The target is OmpA/MotB from Marinobacter sp. ELB17, or possibly one domain of it.

Target sequence: MLADALKSFPDHLISIQGHSDSRSIAPALQSLYPTNWELSASRAASAVRVLREAGIDPSRMQAVGFADARPLVKEIDTVSRRKNRRIEVLLYPSQFKIKAYRPGGREPAR

Starting minibinder sequence: MKEVVVKARGRKVRLEVLKETKKPDAVLYEASISVDGEPKSIIYMKISKDGIYWAANFLDDEEEIKEYLVEYLTAFLEFLKSQ

Backbone model:
């Protein structure tokens, strides 16, 4: 299944990236999602839950929200806004992780 | 050969590449997805040194998430393995 297909990519990490359109959060939802940052991150988290239930190791996954900061298209109508409301999946080799600051240390070998 | 067929979630998923665009640091694919013989979607994929990328619009519904993340991603990964 999906976990079996990923065996050919053993060193890849999975970034689930949520995106919103530019509209403000409806008042009824603002207690849960005050801004599009919370909404988009929550969408990504829901996708991670689905992948975990499909057998993907949670240590390989991350959920990221970008709000409306990275639109695919200029928003001019309902269709263009729907294109921006999306989830993107990036499979990347673990050597491309964002480096953490490590005082006095050197980067890992290889 | 630009096609792969897999079983995912008990369904037969076929990915067929419609267009391949090679760039200096990436390959772009446009592919059709059909499930149990029914056309479902056109997807866009990018393979580069930075990673393997694809996007799915609006996945608030659990069934859409299952289709894009489990069924279509499985077909996509099998396609990559066959290259």
């Amino acid at each position: 299944m999906l976990a079996d297909a990923l065996k050919s990519f053993p060193d890849h990490l999975i970034s689930i990236q949520g995106h919103s359109d530019s509209r403000s959060i409806a008042p009824a939802l603002q207690s849960l999602y005050p801004t599009n940052w919370e909404l988009s991150a929550s969408r990504a988290a829901s996708a991670v839950r689905v992948l975990r239930e499909a057998g993907i190791d949670p240590s390989r996954m991350q959920a990221v929200g970008f709000a409306d900061a990275r639109p695919l298209v200029k928003e001019i109508d309902t269709v263009s806004r729907r294109k921006n409301r999306r989830i993107e999946v990036l499979l990347y080799p673990s050597q491309f992780k964002i480096k953490a600051y490590r005082p006095g240390g050197r980067e890992p070998a290889r | 050969m630009k096609e792969v067929v897999v079983k995912a979630r008990g369904r037969k998923v076929r990915l067929e590449v419609l267009k391949e665009t090679k760039k200096p640091d990436a390959v772009l694919y446009e592919a059709s997805i059909s499930v149990d013989g029914e056309p479902k979607s056109i997807i866009y994929m990018k393979i580069s040194k930075d990673g393997i990328y694809w996007a799915a619009n609006f996945l608030d519904d659990e069934e859409e998430i299952k289709e894009y993340l489990v069924e279509y991603l499985t077909a996509f990964l099998e396609f990559l393995k066959s290259q």

All structures, and all judgments of whether a mutation strengthens, weakens or preserves binding, are computed rather than measured.

## Mutant 1: positions 60, 66 and 80

The binder changes from D to Q at position 60, K to W at 66 and L to Y at 80. Its loop residue D60 forms a salt bridge with target R43; in its helix, K66 grazes target V50 and L80 rests on target F9.

This mutant is predicted to bind more tightly and becomes the best design so far. W66 covers target R43, S46, A47 and I87, and Y80 stays on F9. Q60 has no steady partner, but binder E62 takes over the salt bridge. The broad tryptophan ring plausibly contributes, although no mutation is isolated.

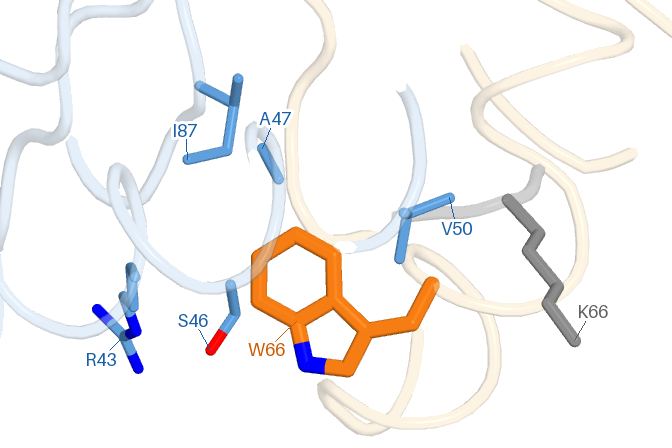
K to W at position 66 beside target R43, S46, A47, V50 and I87, with the old side chain gray, the new one orange and target residues blue. Dashes in these pictures mark polar contacts in a single prediction; the text counts only contacts that most of the models share.

## Mutant 2: positions 58 and 73

The mutations are F to N at position 58 and L to E at 73. Strand residue F58 lies against target R43, R85, R86 and I87, and helix residue L73 against target L2 and L51.

Predicted binding is far weaker, and both are discarded. No reliable pose emerges, but forcing a charge between two target leucines would probably be costly.

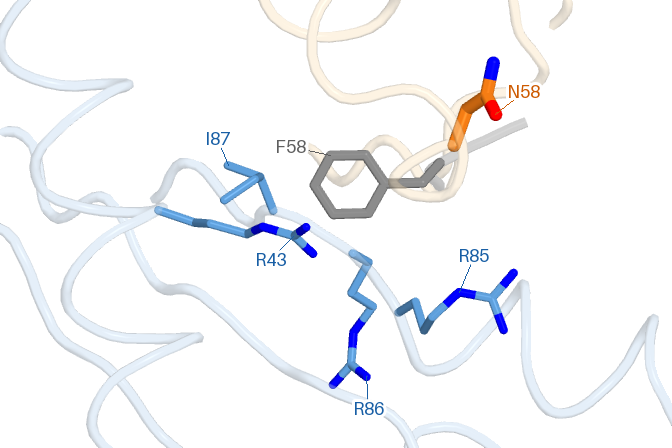
F to N at position 58, with target R43, R85, R86 and I87.

## Mutant 3: positions 53, 56 and 58

Three strand residues change: Y to L at position 53, A to R at 56 and F to D at 58. Y53 hydrogen-bonds to target E88, A56 pairs with the backbone of target I87, and F58 lies on target R43 and R85 to I87.

The mutant ranks about level with the best design so far and is not kept. R56 reaches target L72 and R86, L53 and D58 make only glancing contacts, and binder W54 loses its pairing with target V89. Since F58 is dispensable here, suspicion for the previous result falls more on E73.

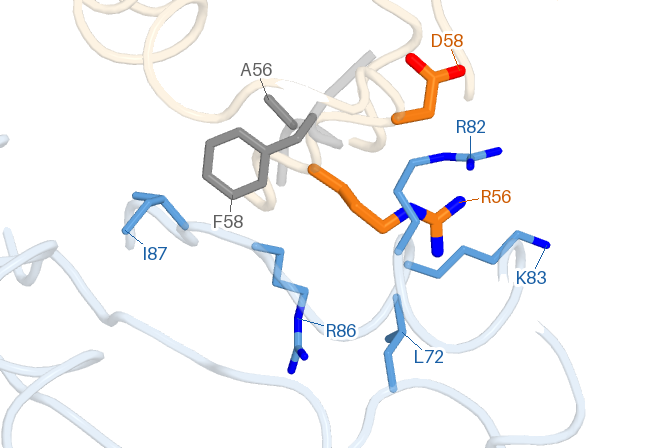
F to D at position 58 and A to R at 56, near target L72, R82, K83, R86 and I87.

## Mutant 4: position 57

The sole mutation is N to L at position 57, where the strand's asparagine touches target K83 and hydrogen-bonds to its backbone.

The result is expected to be a much stronger binder and is carried forward. L57 now pairs with the backbone of target I87, previously the partner of binder A56. The strand has apparently slipped by one residue: binder Y53 meets target F9, T52's predecessor I52 meets target L90, and G51 hydrogen-bonds to target H12. Leucine probably favors this alignment, which would explain so large an effect.

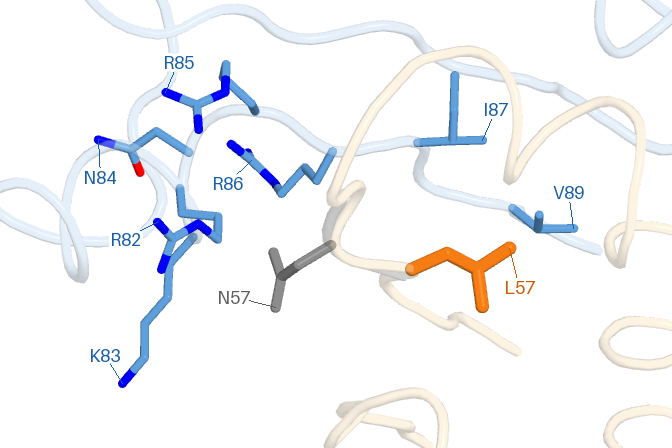
N to L at position 57, with target R82 to I87 and V89.

## Mutant 5: positions 44, 69 and 74

This mutant combines Y to R at position 44, L to H at 69 and T to K at 74. Y44, on another binder strand, touches target L72. In the helix, L69 sits against target A47, V50 and L51, and T74 brushes target L2.

The combination is predicted to impair binding and is dropped. K74 reaches target M1 and L2, but R44 finds no lasting partner, H69 loses L51, and binder V70 leaves L2. Reduced nonpolar packing is a likely cause.

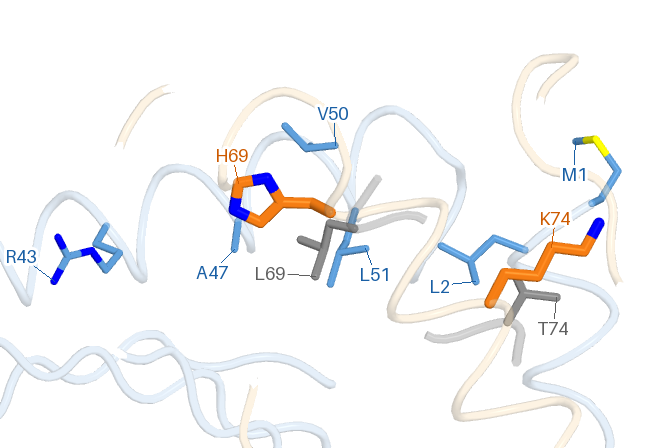
L to H at position 69 and T to K at 74, with target M1, L2, A47, V50 and L51.

## Mutant 6: positions 62, 70, 77 and 78

The helix receives E to I at position 62, V to M at 70, L to K at 77 and E to I at 78. On the target, E62 bridges to R43, V70 touches L2 and A54, L77 covers A5, L6 and F9, and E78 skims A5.

It ranks far worse and is set aside. Neither isoleucine holds a contact, M70 loses target L2, and K77 gives up target L6 while hydrogen-bonding to S8. Losing the salt bridge and putting charge on a hydrophobic patch may both matter.

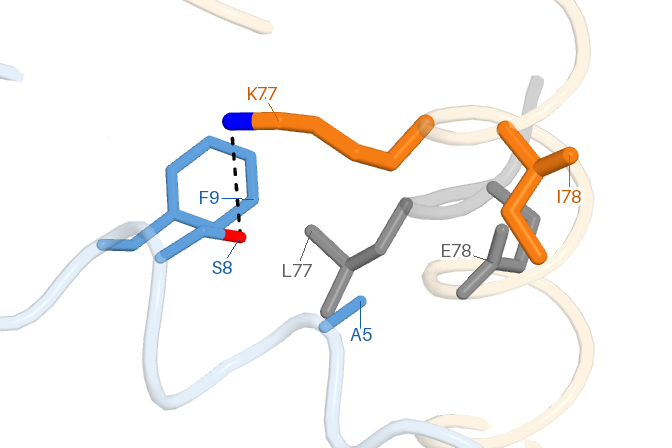
L to K at position 77 and E to I at 78, beside target A5, S8 and F9.

## Mutant 7: positions 59, 69, 70 and 77

Here the mutations are L to W at position 59, L to D at 69, V to F at 70 and L to Y at 77. Loop residue L59 touches target R43, R86 and I87 and pairs with the R85 backbone. The other three cover the target's helical surface, including L2, L6, V50 and L51.

Together they are expected to reduce affinity sharply, and none is retained. The pose moves: D69 has no stable contact, while F70 and Y77 shift to target V50 and I56. W59 keeps its backbone bond but loses R43. A carboxylate and bulkier rings probably fit the helical surface poorly.

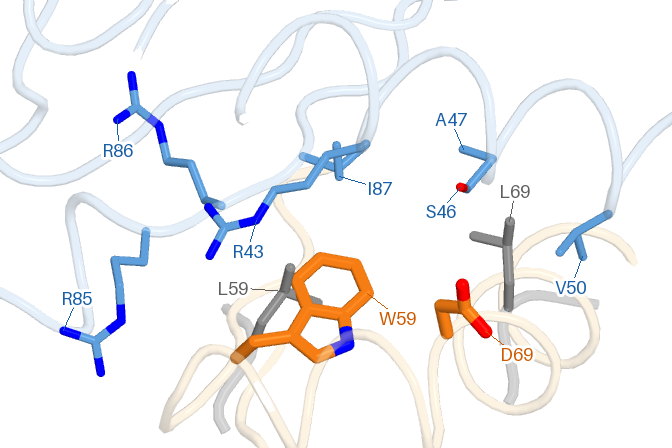
L to W at position 59 and L to D at 69, with target R43, A47, V50 and R85 to I87.

## Mutant 8: positions 52, 53 and 59

Three side chains grow: I to F at position 52, Y to W at 53 and L to W at 59. I52 contacts target L90 and Y92; Y53 contacts target F9, H12 and L91; L59 sits by target R43 and I87.

The mutant is predicted to bind more weakly and is not adopted. F52 moves toward target P93 and F96, W53 keeps only L91, and W59 loses the backbone bond to target R85. The larger rings seem to disturb an existing fit.

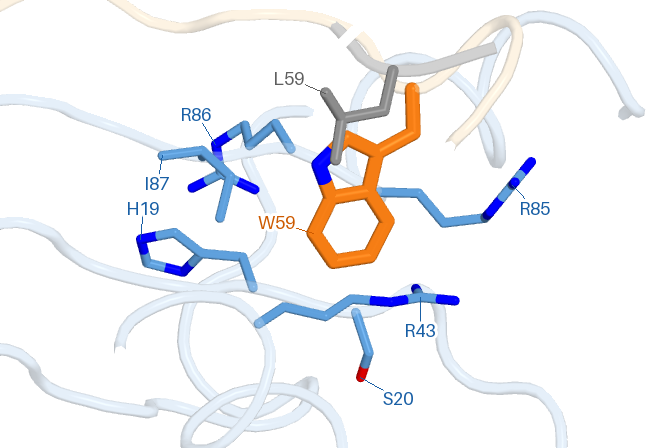
L to W at position 59, among target H19, S20, R43 and R85 to I87.

## Mutant 9: positions 57 and 62

The changes are L to Q at position 57, which pairs with target I87, and E to S at 62, which bridges to target R43.

This pair ranks worse and is left behind. S62 loses the bridge, Q57 only grazes target R86 and I87, and the contacts with target F9, H12 and L90 gained in mutant 4 disappear. A polar residue at 57 may undo that strand alignment.

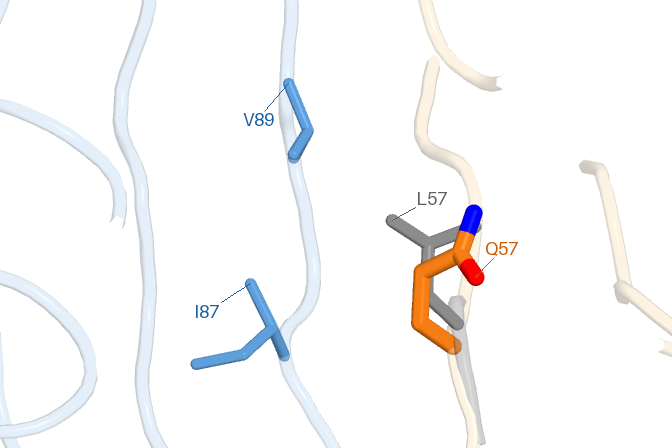
L to Q at position 57, near target I87 and V89.

## Mutant 10: positions 54 and 74

The mutations are W to R at position 54 and T to K at 74. Strand residue W54 hydrogen-bonds to target E88 and lies on L90, while T74 has slight contact with target L2.

They are predicted to improve binding, and both enter the best design so far. R54 keeps L90, forms a salt bridge with E88 and hydrogen-bonds to target Q17. K74 merely brushes target M1, L2 and A5, so the arginine's complementary charge is the likelier source of the gain.

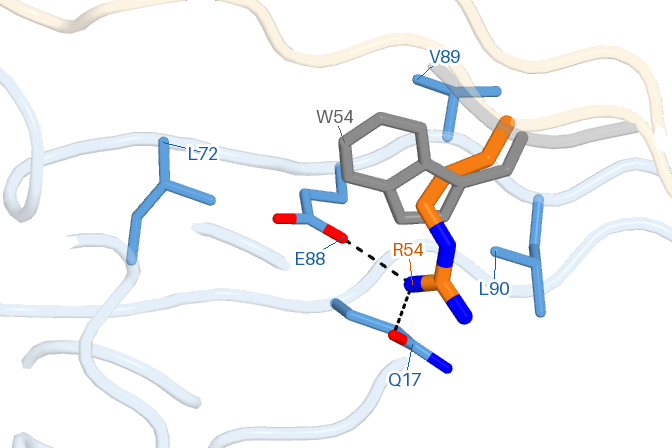
W to R at position 54, with target Q17, L72, E88, V89 and L90.

## Mutant 11: positions 53 and 54

Next come Y to V at position 53 and R to H at 54. Y53 touches target F9, H12 and L91, and R54 engages target Q17, E88 and L90.

A weaker binder is expected, so Y53 and R54 stay. V53 retains only its backbone bond to L91, and H54 only its contact with L90. Both side chains appear too short for their former partners.

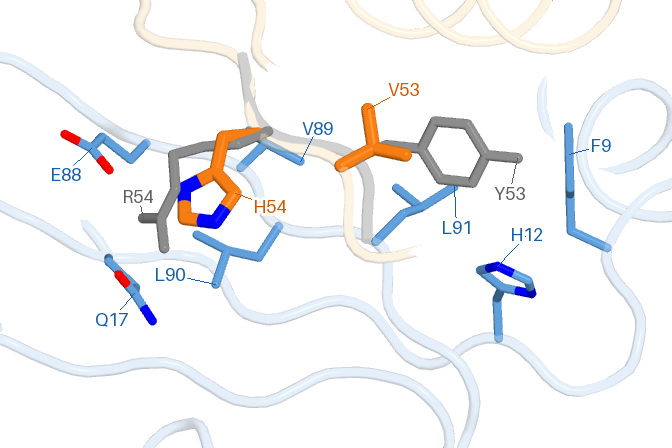
Y to V at position 53 and R to H at 54, with target F9, H12, Q17 and E88 to L91.

## Mutant 12: positions 55, 66 and 70

This mutant carries A to Y at position 55, W to Q at 66 and V to Y at 70. A55 pairs with target V89, W66 covers target R43, S46, A47 and I87, and V70 touches target L2 and A54.

Binding is predicted to weaken, and the set is rejected. Y55 adds packing on V89 and Y70 a hydrogen bond to the L2 backbone, but Q66 scarcely reaches the target and binder L59 loses target R43 and R85. The additions probably cannot make up for the tryptophan.

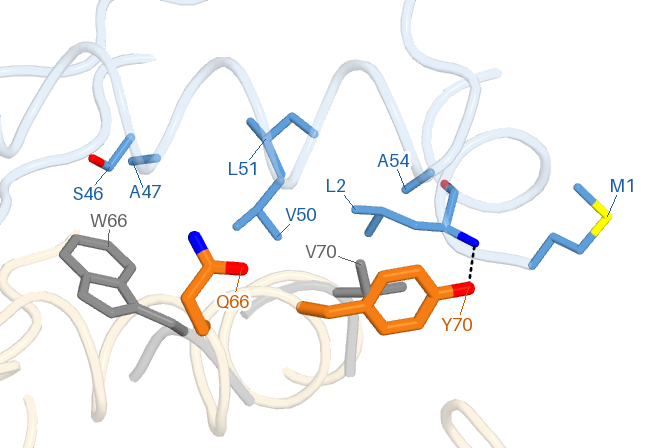
V to Y at position 70 and W to Q at 66, with target L2, S46, A47, V50 and A54.

## Mutant 13: position 57

The only change is L to R at position 57, whose backbone pairs with target I87.

It is expected to reduce affinity greatly, and leucine remains. The backbone bond survives, so the contacts do not explain the loss. A charge may be poorly tolerated near the nonpolar target residues I87 and V89.

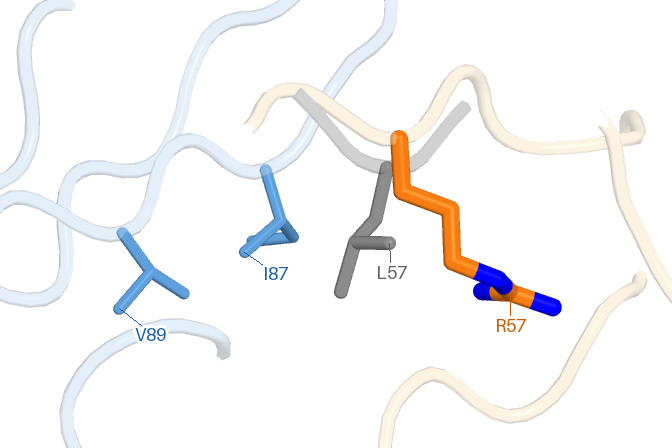
L to R at position 57, beside target I87 and V89.

## Mutant 14: positions 52, 55, 56 and 80

The mutations are I to T at position 52, A to V at 55, A to V at 56 and Y to I at 80. On the target, I52 touches Y92 and F96, A55 pairs with V89, A56 skims I87 and E88, and Y80 rests on F9.

The mutant ranks better, and all four are carried forward. T52 contacts target L90, V55 adds packing on V89, V56 meets R86 and E88, and I80 keeps F9. The valines may both fill space and stabilize the strand, as beta-branched residues often do, but their share is unresolved.

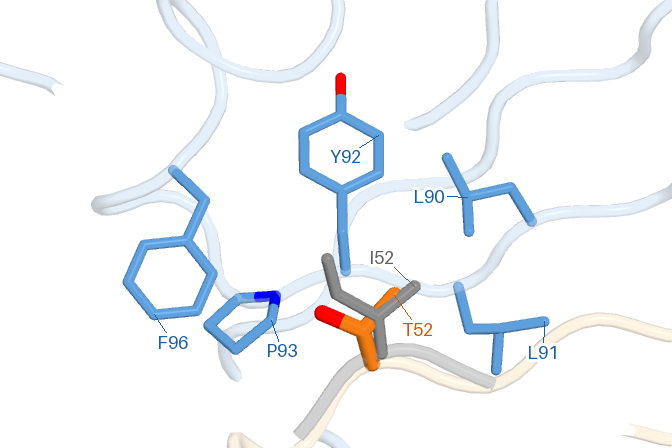
I to T at position 52, with target L90 to P93 and F96.

## Mutant 15: positions 44, 53, 59 and 74

The binder takes Y to Q at position 44, Y to R at 53, L to A at 59 and K to E at 74. On the target, Y44 touches L72; Y53 touches F9, H12 and L91; L59 touches R43 and R85 to I87; and K74 touches M1.

These are predicted to impair binding and are not kept. R53 and A59 preserve their backbone bonds but shed most packing, and Q44 only grazes L72. A new hydrogen bond from E74 to the target L2 backbone apparently cannot compensate.

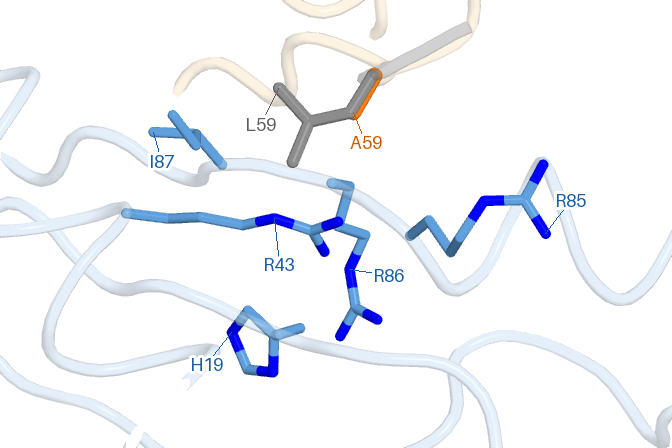
L to A at position 59, with target H19, R43 and R85 to I87.

## Mutant 16: positions 55 and 74

The pair is V to H at position 55, which sits on target V89, and K to M at 74, which touches target M1.

Much weaker binding is predicted, and both are abandoned. M74 extends to target L2 and A5, but H55 loses its backbone pairing and the binder shifts. Since tyrosine keeps that pairing in mutant 12, histidine's polarity is a likelier problem than size alone.

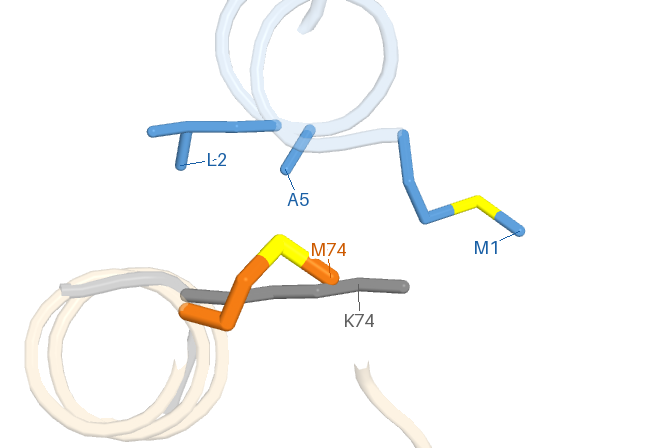
K to M at position 74, beside target M1, L2 and A5.

## Mutant 17: positions 69 and 74

The helix changes from L to F at position 69 and K to R at 74. L69 lies on target A47, V50 and L51, and K74 on target M1.

Predicted affinity is essentially unchanged, and the best design so far stands. F69 keeps the leucine's partners and adds target V89, while R74 moves to target L2 and A5. Position 69 seems to accept a larger hydrophobic residue without clear benefit.

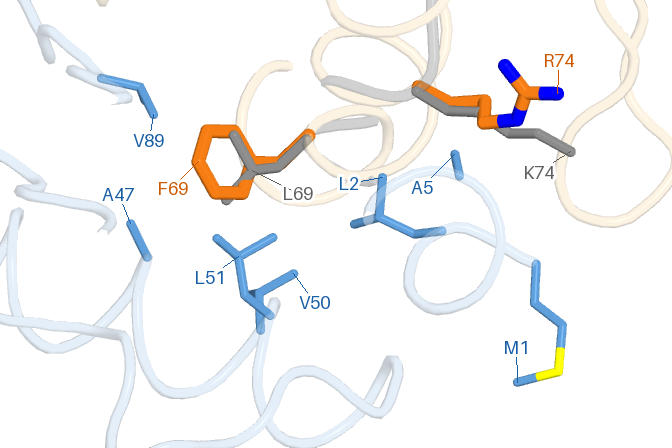
L to F at position 69 and K to R at 74, with target L2, A5, A47, V50, L51 and V89.

## Mutant 18: positions 62, 69, 70 and 73

The mutations are E to D at position 62, L to V at 69, V to F at 70 and L to G at 73. On the target, E62 bridges to R43, L69 covers A47, V50 and L51, V70 touches L2 and A54, and L73 touches L2 and L51.

The mutant ranks worse and is discarded. V69 keeps its partners, but the shorter D62 loses the bridge, F70 leaves L2, and G73 barely reaches it. Glycine probably also leaves a cavity and destabilizes the helix.

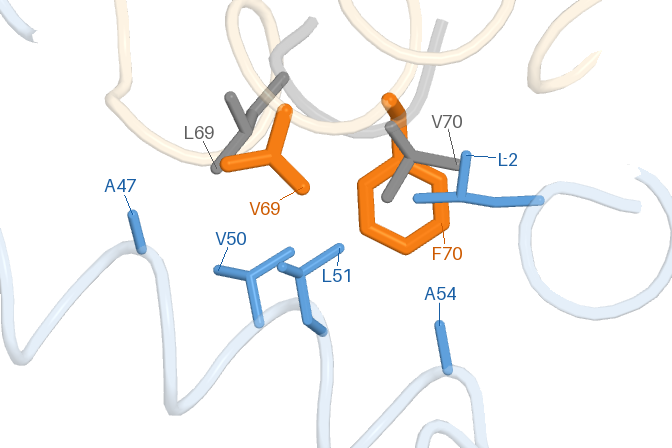
L to V at position 69 and V to F at 70, with target L2, A47, V50, L51 and A54.

## What the predictions favor

The overall best is mutant 14, which incorporates mutants 1, 4 and 10. It has a confidently modelled interface and is predicted to bind far more tightly than the starting design.

Final sequence: MKEVVVKARGRKVRLEVLKETKKPDAVLYEASISVDGEPKSIIYMKISKDGTYRVVLFLQDEEEIWEYLVEYLKAFLEFIKSQ

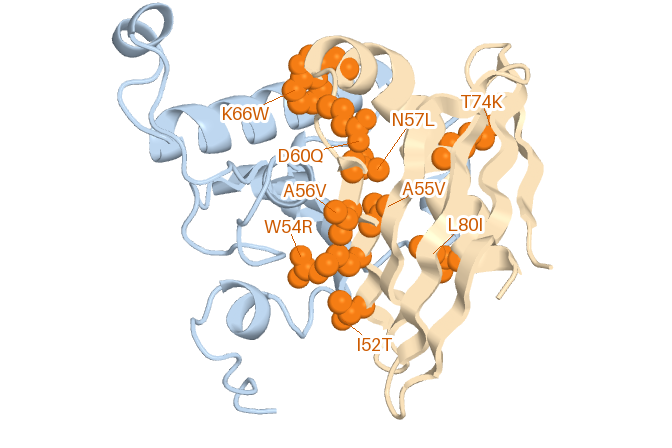
The final complex, with the target pale blue, the binder pale orange and side chains that differ from the start as orange spheres.

The predictions favor a binder strand and adjoining loop whose positions 53, 55, 57 and 59 pair with the backbone of target L91, V89, I87 and R85. Leucine at 57 has the firmest support, because it is tested alone. Evidence from combined mutations favors tyrosine at 53 against target F9 and H12, valines at 55 and 56, leucine at 59, and arginine at 54 opposite target E88 and Q17.

In the binder helix, they favor a glutamate at 62 long enough to reach target R43, tryptophan at 66, and leucine or phenylalanine at 69. V70, L73, L77 and I80 complete a hydrophobic face against target L2, L6, F9 and L51. Position 74 shows no clear preference.

Designs fare worse in the predictions when they place polar or charged side chains at binder positions 55, 57, 69, 73 or 77, shorten those at 62 or 66, or put bulky residues at 59 or 70, though most of these changes are tested only in combination.